Reading a nanobody interface through its substitutions

A tyrosine in a surface loop is the landmark of this site on a bacterial tripartite tricarboxylate transporter substrate binding protein. The loop leads into a strand, and nearby lies a helical surface of nonpolar and acidic residues.

Target sequence: GWTALAKARPDGYTIGATSQPSMVLVKALRGNVPFELGDFKYICNFQIDPLIWAVNKGSKFKSAADVVDFAKKNPGKLNVAGDGPQSNVQLQHLINEKTLAMKSNFVPYSGSGPALTALMGDQVDIALTTMSAAASHVESGRIVPLVMFYDEKIEGADVRSSKEVFGKAIPSAGTAMRGVAAPKNVDPKVAAALEKAFEEVTKNPEFKKQAKSLGLIIKFIGSKESQKLVEESNAIVEEYKSLF

Starting nanobody sequence: QVQLQESGGGLVQAGGSLRLSCAASGRTFLILAMGWFRKAPGKEREFVAAIRKGVEDPYYADSVKGRFAFSRDNAKNTVYLQMNSLKPEDTAVYYCVAVASVSFNLREPESYNYWGQGTQVTVSS

In silico complex, binder last:
């Protein structure tokens, strides 16, 4: 996908979906990837999906503070379900451990579904997972969110942010962002029209209602800020690269 | 979620003209591009023309540039394909198409989420 997009003619015919920080992680961790982050004109991001710590109903952990206290007193003993290795979830896990000065046992699963199944079956102590993957289980009361690793207010979200819980901001570089890009030399007028078109779709009330019913969080981030976020994500991924 | 209704096909002599229309209905706010593909017997579906939301100039296949004119009436959610100087090799079923995806290549039929039923254009020699 991204290699093909990077090599596509900048003639306005081709755009592609982006996923951050996944695009940055692939480039940083897989070596010899044939695209560069600079090969793209980033048009926008339109969806975010923050990460949370979640516990099974009835868990001994009643708060995120309980989790941190346990992990500090029992280094390496807290089992944290995540999705696959070298993912945005693992990135956030590493950031959380460093920022909170704790050590735990990251248990990778083949995806968010298996990770949450393991949590609900008491195979792990907590899960680090996306809000979207957890949404139905939170609504049903099967799992309980303890903290969200994202500092901006999200309308309708009951879970407190890491800043609210811990009194300091934790980098939220694991937050998933879906967006759109074109080849870097696309006509600026085409890029601007695309940015405006996606902004209009994301503002449409019917679109927002449908997205909310699916547990998706719509947030439009224009081209300039989207470019800046890729650069910031790359810097953070390089900082944590040796810990993967 | 999006319906496309085509009209305007028919039989015409070589050198003649036809105008195809396609009206979009339903959740049209999802549409990021509209266009036309055609399929002749024994051939793959071929890109003809497309127009992207918010862009003034249509895209055309090389085989139809200068002969076909693509236009749009945003108020009616309708696109038109004016086909002039028709040739026997333009004989095909013409499909109106629409993109409602964040990843696409306008030249590829797999990029289009919505397809009309098709309208036959036959150019006699």
């Amino acid at each position: 996908g991204w290699t093909a997009l990077a090599k596509a003619r900048p003639d306005g015919y081709t755009i592609g979906a982006t996923s951050q920080p996944s695009m940055v992680l692939v480039k940083a961790l897989r070596g010899n990837v044939p695209f560069e982050l600079g090969d793209f004109k980033y048009i926008c991001n339109f969806q975010i999906d923050p990460l949370i710590w979640a516990v099974n109903k009835g868990s001994k952990f009643k708060s995120a503070a309980d989790v941190v206290d346990f992990a500090k007193k029992n280094p390496g003993k807290l089992n944290v379900a995540g999705d696959g290795p070298q993912s945005n979830v693992q990135l956030q896990h590493l950031i959380n451990e460093k920022t909170l000065a704790m050590k735990s046992n990251f248990v990778p699963y083949s995806g968010s579904g298996p990770a949450l199944t393991a949590l609900m079956g008491d195979q792990v102590d907590i899960a680090l997972t996306t809000m979207s993957a957890a949404a139905s289980h939170v609504e049903s009361g099967r799992i309980v969110p303890l903290v969200m690793f994202y500092d901006e207010k999200i309308e309708g979200a009951d879970v407190r942010s890491s800043k609210e819980v811990f009194g300091k901001a934790i980098p939220s570089a694991g937050t998933a962002m879906r967006g759109v890009a074109a080849p870097k030399n696309v006509d600026p007028k085409v890029a601007a029209a695309l940015e405006k078109a996606f902004e209009e779709v994301t503002k449409n009330p019917e679109f927002k209602k449908q997205a909310k019913s699916l547990g998706l969080i719509i947030k439009f981030i224009g081209s300039k800020e989207s470019q800046k976020l890729v650069e910031e994500s790359n810097a953070i991924v390089e900082e944590y690269k040796s810990l993967f | 979620q999006v319906q496309l209704q085509e009209s305007g096909g028919g039989l015409v002599q070589a050198g003649g003209s036809l105008r195809l229309s396609c009206a979009a209905s339903g959740r049209t706010f999802l549409i990021l591009a509209m266009g036309w593909f055609r399929k002749a017997p024994g051939k793959e579906r071929e890109f003809v023309a497309a127009i992207r939301k918010g862009v003034e100039d249509p895209y055309y296949a090389d085989s139809v540039k200068g002969r076909f004119a693509f236009s749009r009436d945003n108020a009616k959610n309708t696109v038109y394909l004016q086909m002039n100087s028709l040739k026997p090799e333009d004989t095909a079923v013409y499909y109106c198409v629409a993109v409602a995806s964040v990843s696409f290549n306008l030249r590829e039929p797999e990029s289009y989420n919505y397809w009309g039923q098709g309208t036959q254009v036959t150019v006699s020699s």

All structures and binding outcomes here are computational estimates, and none has been measured. Numbering runs sequentially along each chain, without an antibody scheme. Each design is made from the baseline, the best design so far, and compared with it.

Q: The binder's Pro58 in CDR2 has no steady target contact, while its Asn105 in CDR3 hydrogen bonds to target Thr14. What do P58T and N105P do together?

A: Predicted binding is much weaker, and no reliable pose emerges. Proline cannot make asparagine's hydrogen bond and may distort CDR3, but either substitution could be responsible.

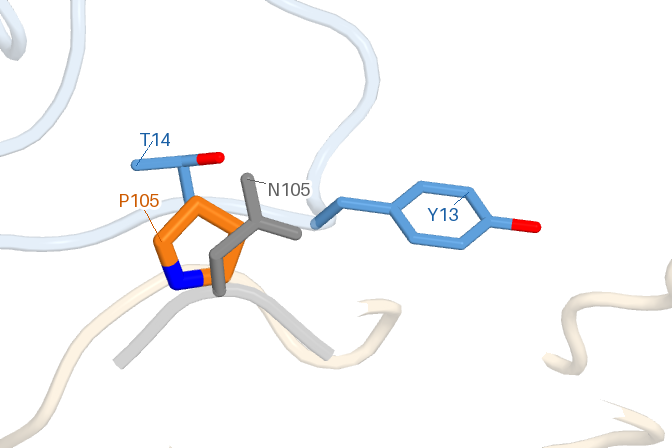
N105P is overlaid on the earlier pose near target Tyr13 and Thr14, with the old side chain gray, the new one orange and target residues blue. Throughout, dashed lines are the polar contacts of just the one model drawn; the text counts only contacts that most of the models share.

Q: Arg27 in CDR1 rests against target Glu206, forming a salt bridge, and hydrogen bonds to target Gln210. What follows from R27N?

A: It is predicted to be tolerated, and the baseline stays. The shorter, neutral asparagine only grazes Gln210, suggesting that arginine's polar contacts add little net benefit.

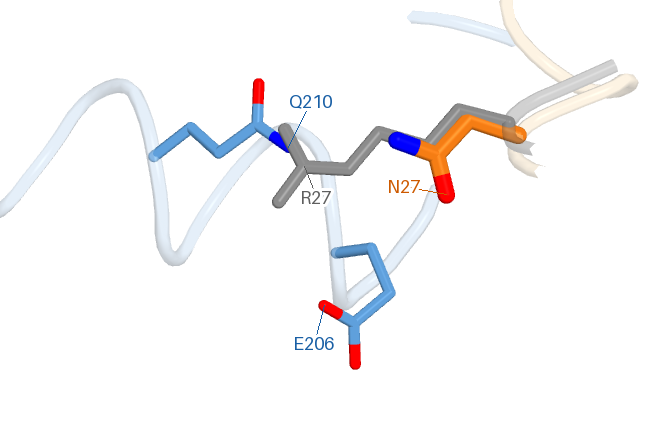
R27N is shown with target Glu206 and Gln210.

Q: What if N105Y alone replaces the binder's hydrogen bond partner for target Thr14?

A: The predicted loss is large, and the binder's placement becomes uncertain. This isolates position 105, where a compact polar side chain seems to fit better than a bulky ring.

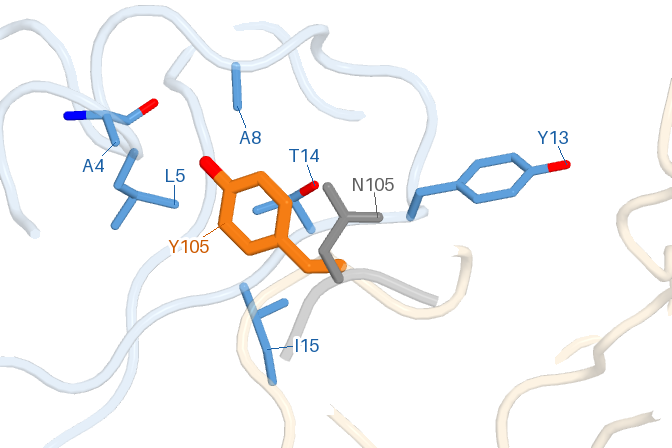
N105Y is overlaid on the earlier pose near target Tyr13, Thr14 and Ile15.

Q: Ser103 in CDR3 lies against Gly16 of the target strand. How does S103G fare?

A: The modelled interaction gets weaker, with no dependable structure to inspect. Removing the side chain may cost a close contact and make the loop more flexible.

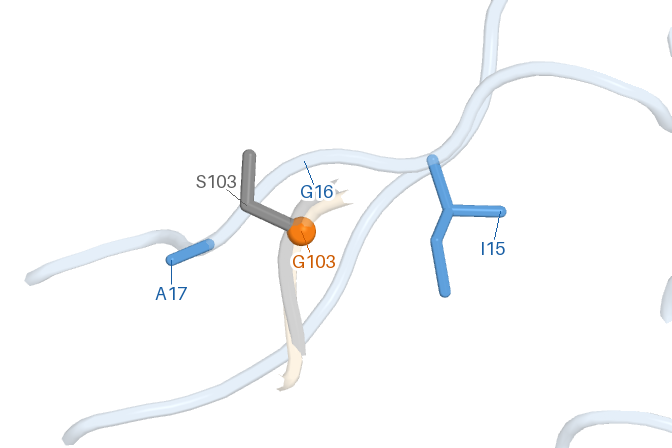
S103G is shown with target Ile15, Gly16 and Ala17.

Q: Gly54 in CDR2 grazes target Ala193. Leu106 in CDR3 presses against the landmark, target Tyr13, and their backbones hydrogen bond. What about G54S with L106I?

A: The pair is predicted to be very damaging and leaves the pose unresolved. Isoleucine branches close to the backbone and might disturb that pairing, though the serine could also contribute.

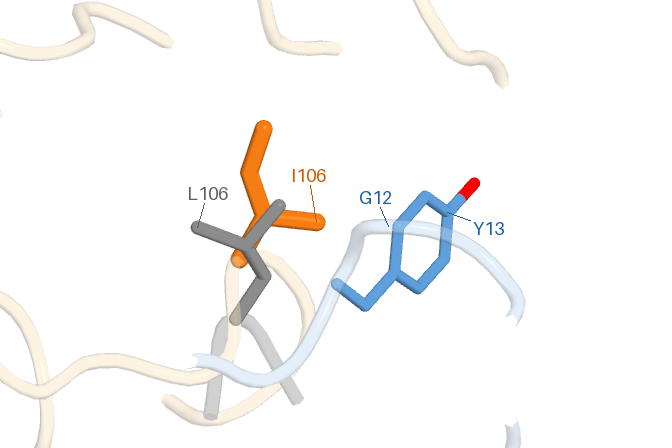
L106I is shown with target Gly12 and Tyr13.

Q: N105I and L106F change the binder neighbours that meet target Thr14 and Tyr13, respectively. What happens?

A: Predicted binding is far weaker, without a trustworthy pose. Losing a polar group while adding bulk next door may unsettle CDR3, but the effects cannot be separated.

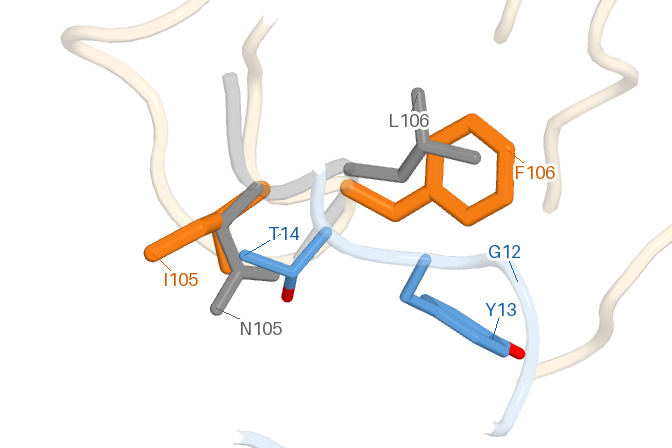
N105I and L106F are overlaid on the earlier pose near target Gly12, Tyr13 and Thr14.

Q: Lys53 in CDR2 touches Ala197 on a target helix. Does K53R, which keeps the charge, matter?

A: The modelled interaction gets stronger, and this becomes the baseline. Arg53 retains the contact and adds a salt bridge to target Glu200, probably because its longer side chain reaches the acid more easily.

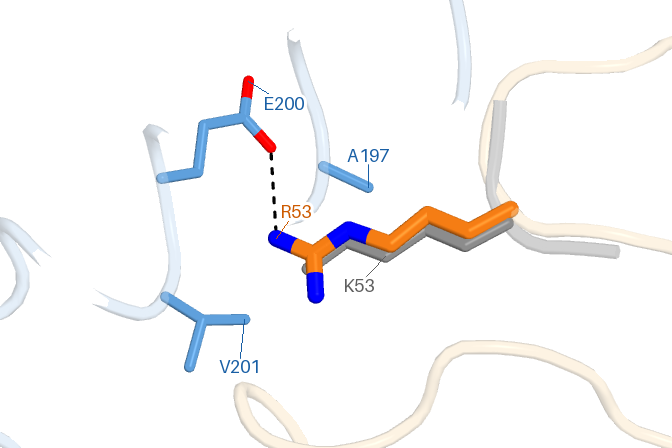
K53R is shown with target Ala197, Glu200 and Val201.

Q: Arg52 in CDR2 contacts target Gly12, Val190 and Leu194 and hydrogen bonds to the Gly12 backbone. Binder Glu56 has no steady partner. What comes of R52M with E56D?

A: There is a predicted gain, and both substitutions carry forward. Met52 keeps only the Leu194 contact, while Asp56 finds no lasting partner. An uncharged side chain plausibly suits this nonpolar patch, though neither substitution is tested alone.

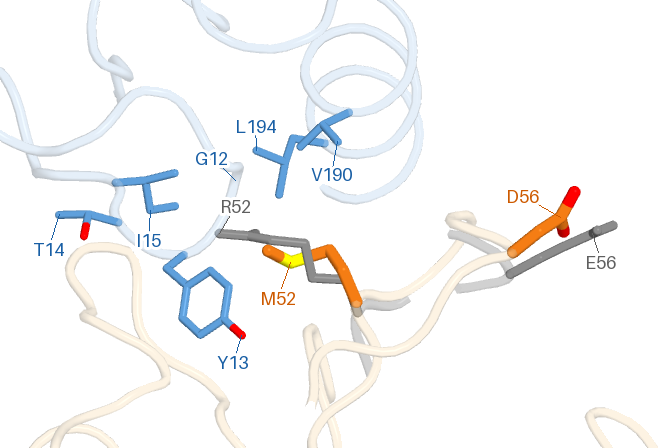
R52M and E56D are shown with target Gly12, Val190 and Leu194.

Q: Leu32 in CDR1 meets target Phe198. Phe104 in CDR3 lies against target Ile15, sharing a backbone hydrogen bond. How do L32M and F104V fare?

A: Predicted binding is much weaker, although both positions keep those contacts. Elsewhere, CDR2 contacts shift, and binder Arg27 and Arg53 lose their salt bridges. Valine may leave space that makes the binder settle differently, but methionine could share the blame.

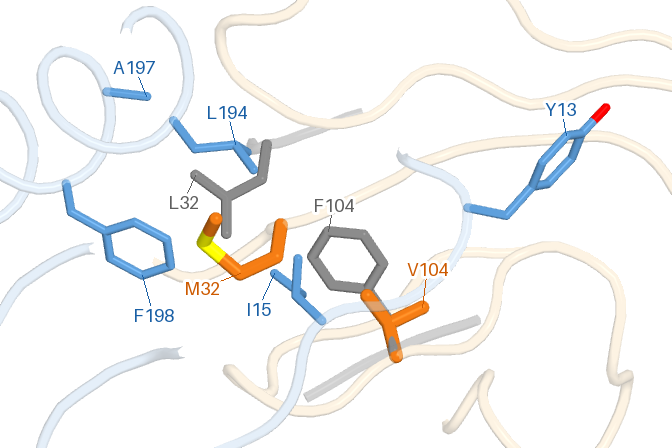
F104V and L32M are shown with target Ile15, Leu194 and Phe198.

Q: In this baseline, Val55 in CDR2 rests on target Val190, and binder Asn105 only brushes target Tyr13 and Thr14. What do V55K and N105L do?

A: They bring a large predicted loss and no convincing pose. Lysine puts charge beside a nonpolar residue, and leucine may fit poorly where asparagine sits; either could matter.

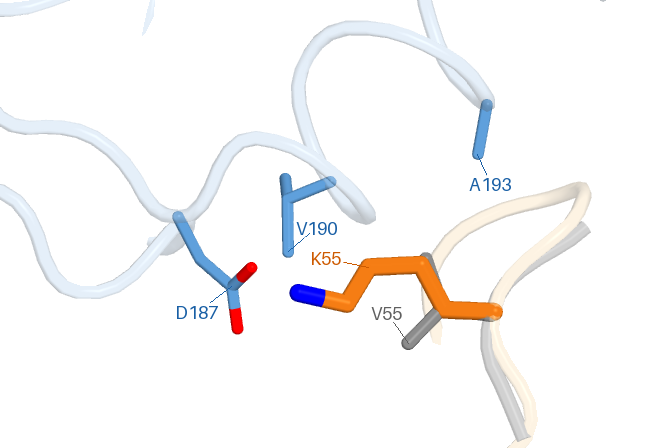
V55K is overlaid on the earlier pose near target Asp187, Val190 and Ala193.

Q: Binder Met52 touches target Leu194, while Glu108 in CDR3 has no consistent contact. What about M52K with E108D?

A: The modelled interaction gets much weaker. Lys52 trades the Leu194 contact for a hydrogen bond to the target's Gly12 backbone, and Asp108 remains unengaged. As with arginine, positive charge seems less suitable at position 52, though a second substitution again clouds the inference.

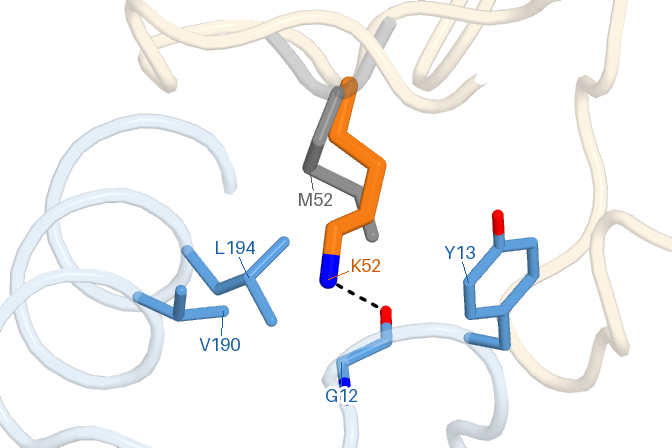
M52K is shown with target Gly12, Val190 and Leu194.

Q: Phe29 in CDR1 lies against target Asn204, Glu206 and Phe207, and binder Ser103 against target Gly16. What follows from F29S with S103Q?

A: Predicted binding is weaker. Ser29 hydrogen bonds to Asn204, while Gln103 touches target Gly16 and Ala17 and bonds to the latter's backbone. Binder Arg27 loses target Gln210, and binder Val102 loses target Val180. The new hydrogen bonds may not repay the lost aromatic packing.

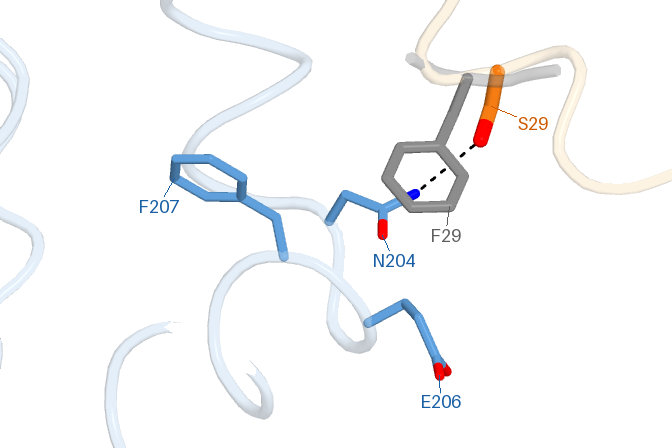
F29S is shown with target Asn204, Glu206 and Phe207.

Q: Val102 in CDR3 sits among target Phe46, Val180 and Phe198. What does V102I change?

A: Predicted binding is about the same, so valine stays. Isoleucine keeps these contacts and also reaches target Ala17, suggesting that the pocket accepts an extra carbon without rewarding it.

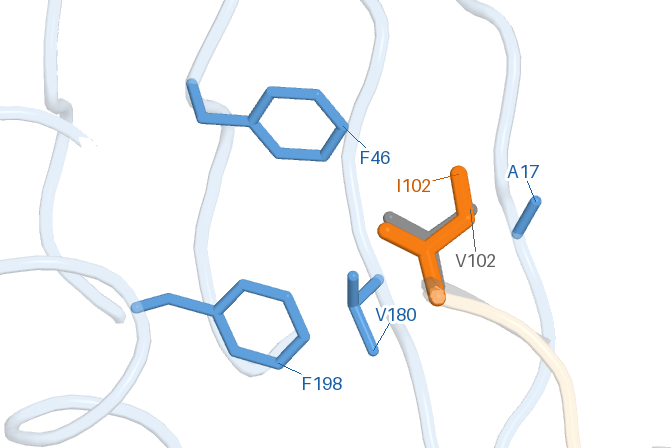
V102I is shown with target Ala17, Phe46, Val180 and Phe198.

Q: Binder Phe104 meets target Ile15 through packing and a backbone hydrogen bond. How does F104Q fare alone?

A: It is predicted to be very damaging. Gln104 keeps both contacts, but binder Val55 and Ser103 shift partners and Arg27 loses its salt bridge. Taken with the valine design, this suggests that the large nonpolar ring matters beyond the backbone pairing.

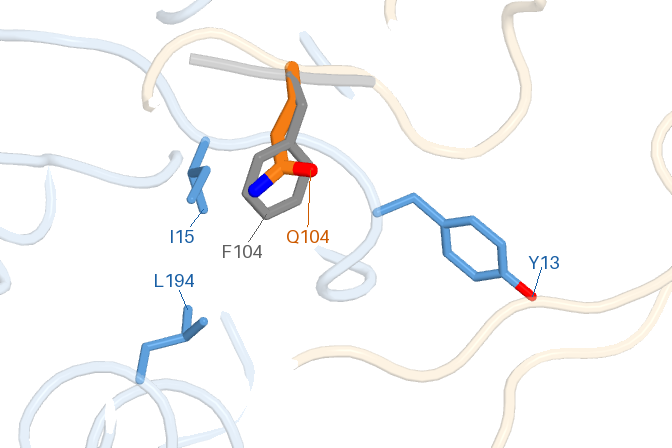
F104Q is shown with target Tyr13, Ile15 and Leu194.

Q: Arg107 in CDR3 forms a salt bridge with target Asp11, leans on target Tyr13 and lies near target Arg9. What does R107M do?

A: It is predicted to be tolerated, leaving the baseline unchanged. Methionine still meets Tyr13, though the binder's framework Phe47 no longer does. Relief of repulsion from Arg9 may offset the lost salt bridge.

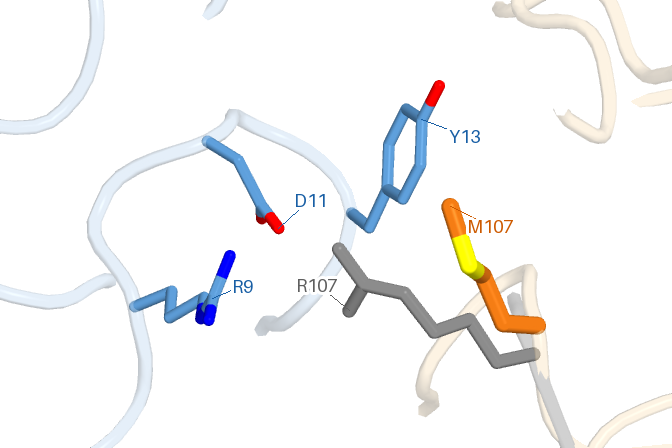
R107M is shown with target Arg9, Asp11 and Tyr13.

Q: Binder Arg53 engages target Ala197 and Glu200, and binder Ser103 meets target Gly16. What about R53Q with S103Y?

A: A large predicted loss follows, with no reliable placement. Glutamine cannot form the salt bridge, and tyrosine may crowd the strand, but their shares are unknown.

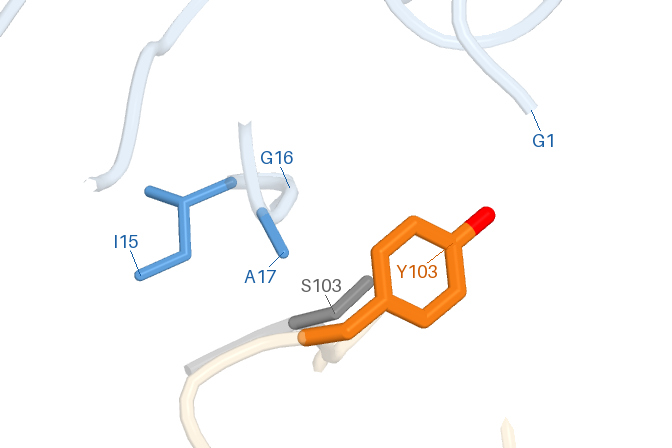
S103Y is shown with target Ile15, Gly16 and Ala17.

Q: Binder Gly54 makes only glancing contact with target Ala193. What happens with G54L?

A: The modelled interaction holds steady, and glycine stays. Leucine rests on target Ala193, Lys196 and Ala197; the contacts do not explain why this brings no gain.

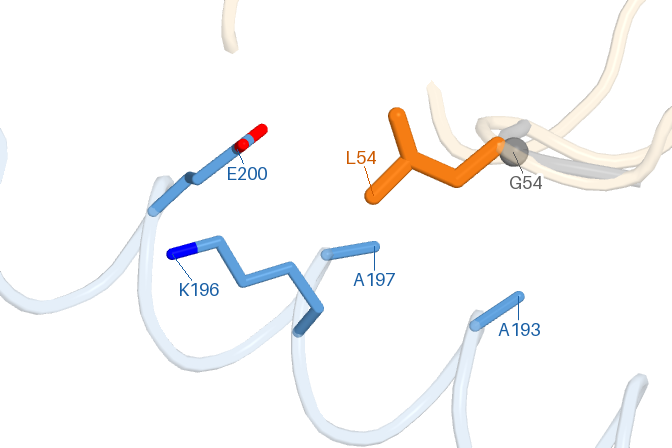
G54L is shown with target Ala193, Lys196 and Ala197.

The best design overall carries R52M, K53R and E56D. Its predicted binding is much stronger than the starting nanobody's, and its modelled interface is moderately confident.

Final sequence: QVQLQESGGGLVQAGGSLRLSCAASGRTFLILAMGWFRKAPGKEREFVAAIMRGVDDPYYADSVKGRFAFSRDNAKNTVYLQMNSLKPEDTAVYYCVAVASVSFNLREPESYNYWGQGTQVTVSS

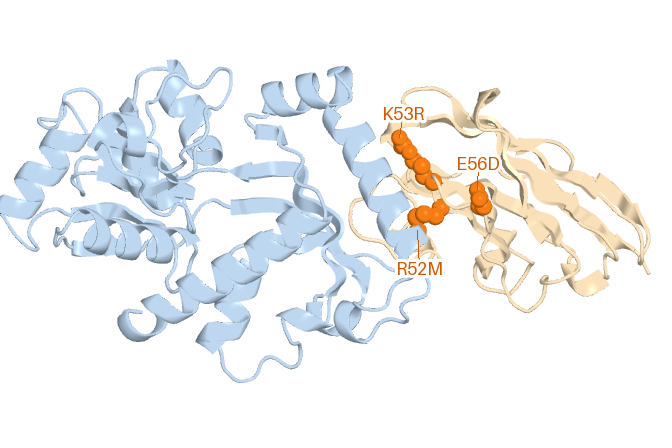
The final complex shows the target in pale blue and the binder in pale orange, with the R52M, K53R and E56D side chains as orange spheres.

The predictions favor a binder whose CDR3 pairs its backbone with target Tyr13 and Ile15. That loop does best with a small serine at 103, a large nonpolar phenylalanine at 104 and asparagine at 105. Valine or isoleucine serves at 102, and leucine is the cautious choice at 106. In CDR2, they favor arginine at 53 reaching target Glu200 and, less certainly, methionine at 52 against target Leu194. Binder positions 27, 54 and 107 each tolerate a quite different side chain.

The predictions argue most directly against glycine at binder position 103, glutamine at 104 and tyrosine at 105. Paired substitutions also caution against lysine at 52 or 55, bulk at 103 and losing the ring at 29. Overall, they favor preserving CDR3's fit and the surrounding nonpolar packing over simply adding contacts.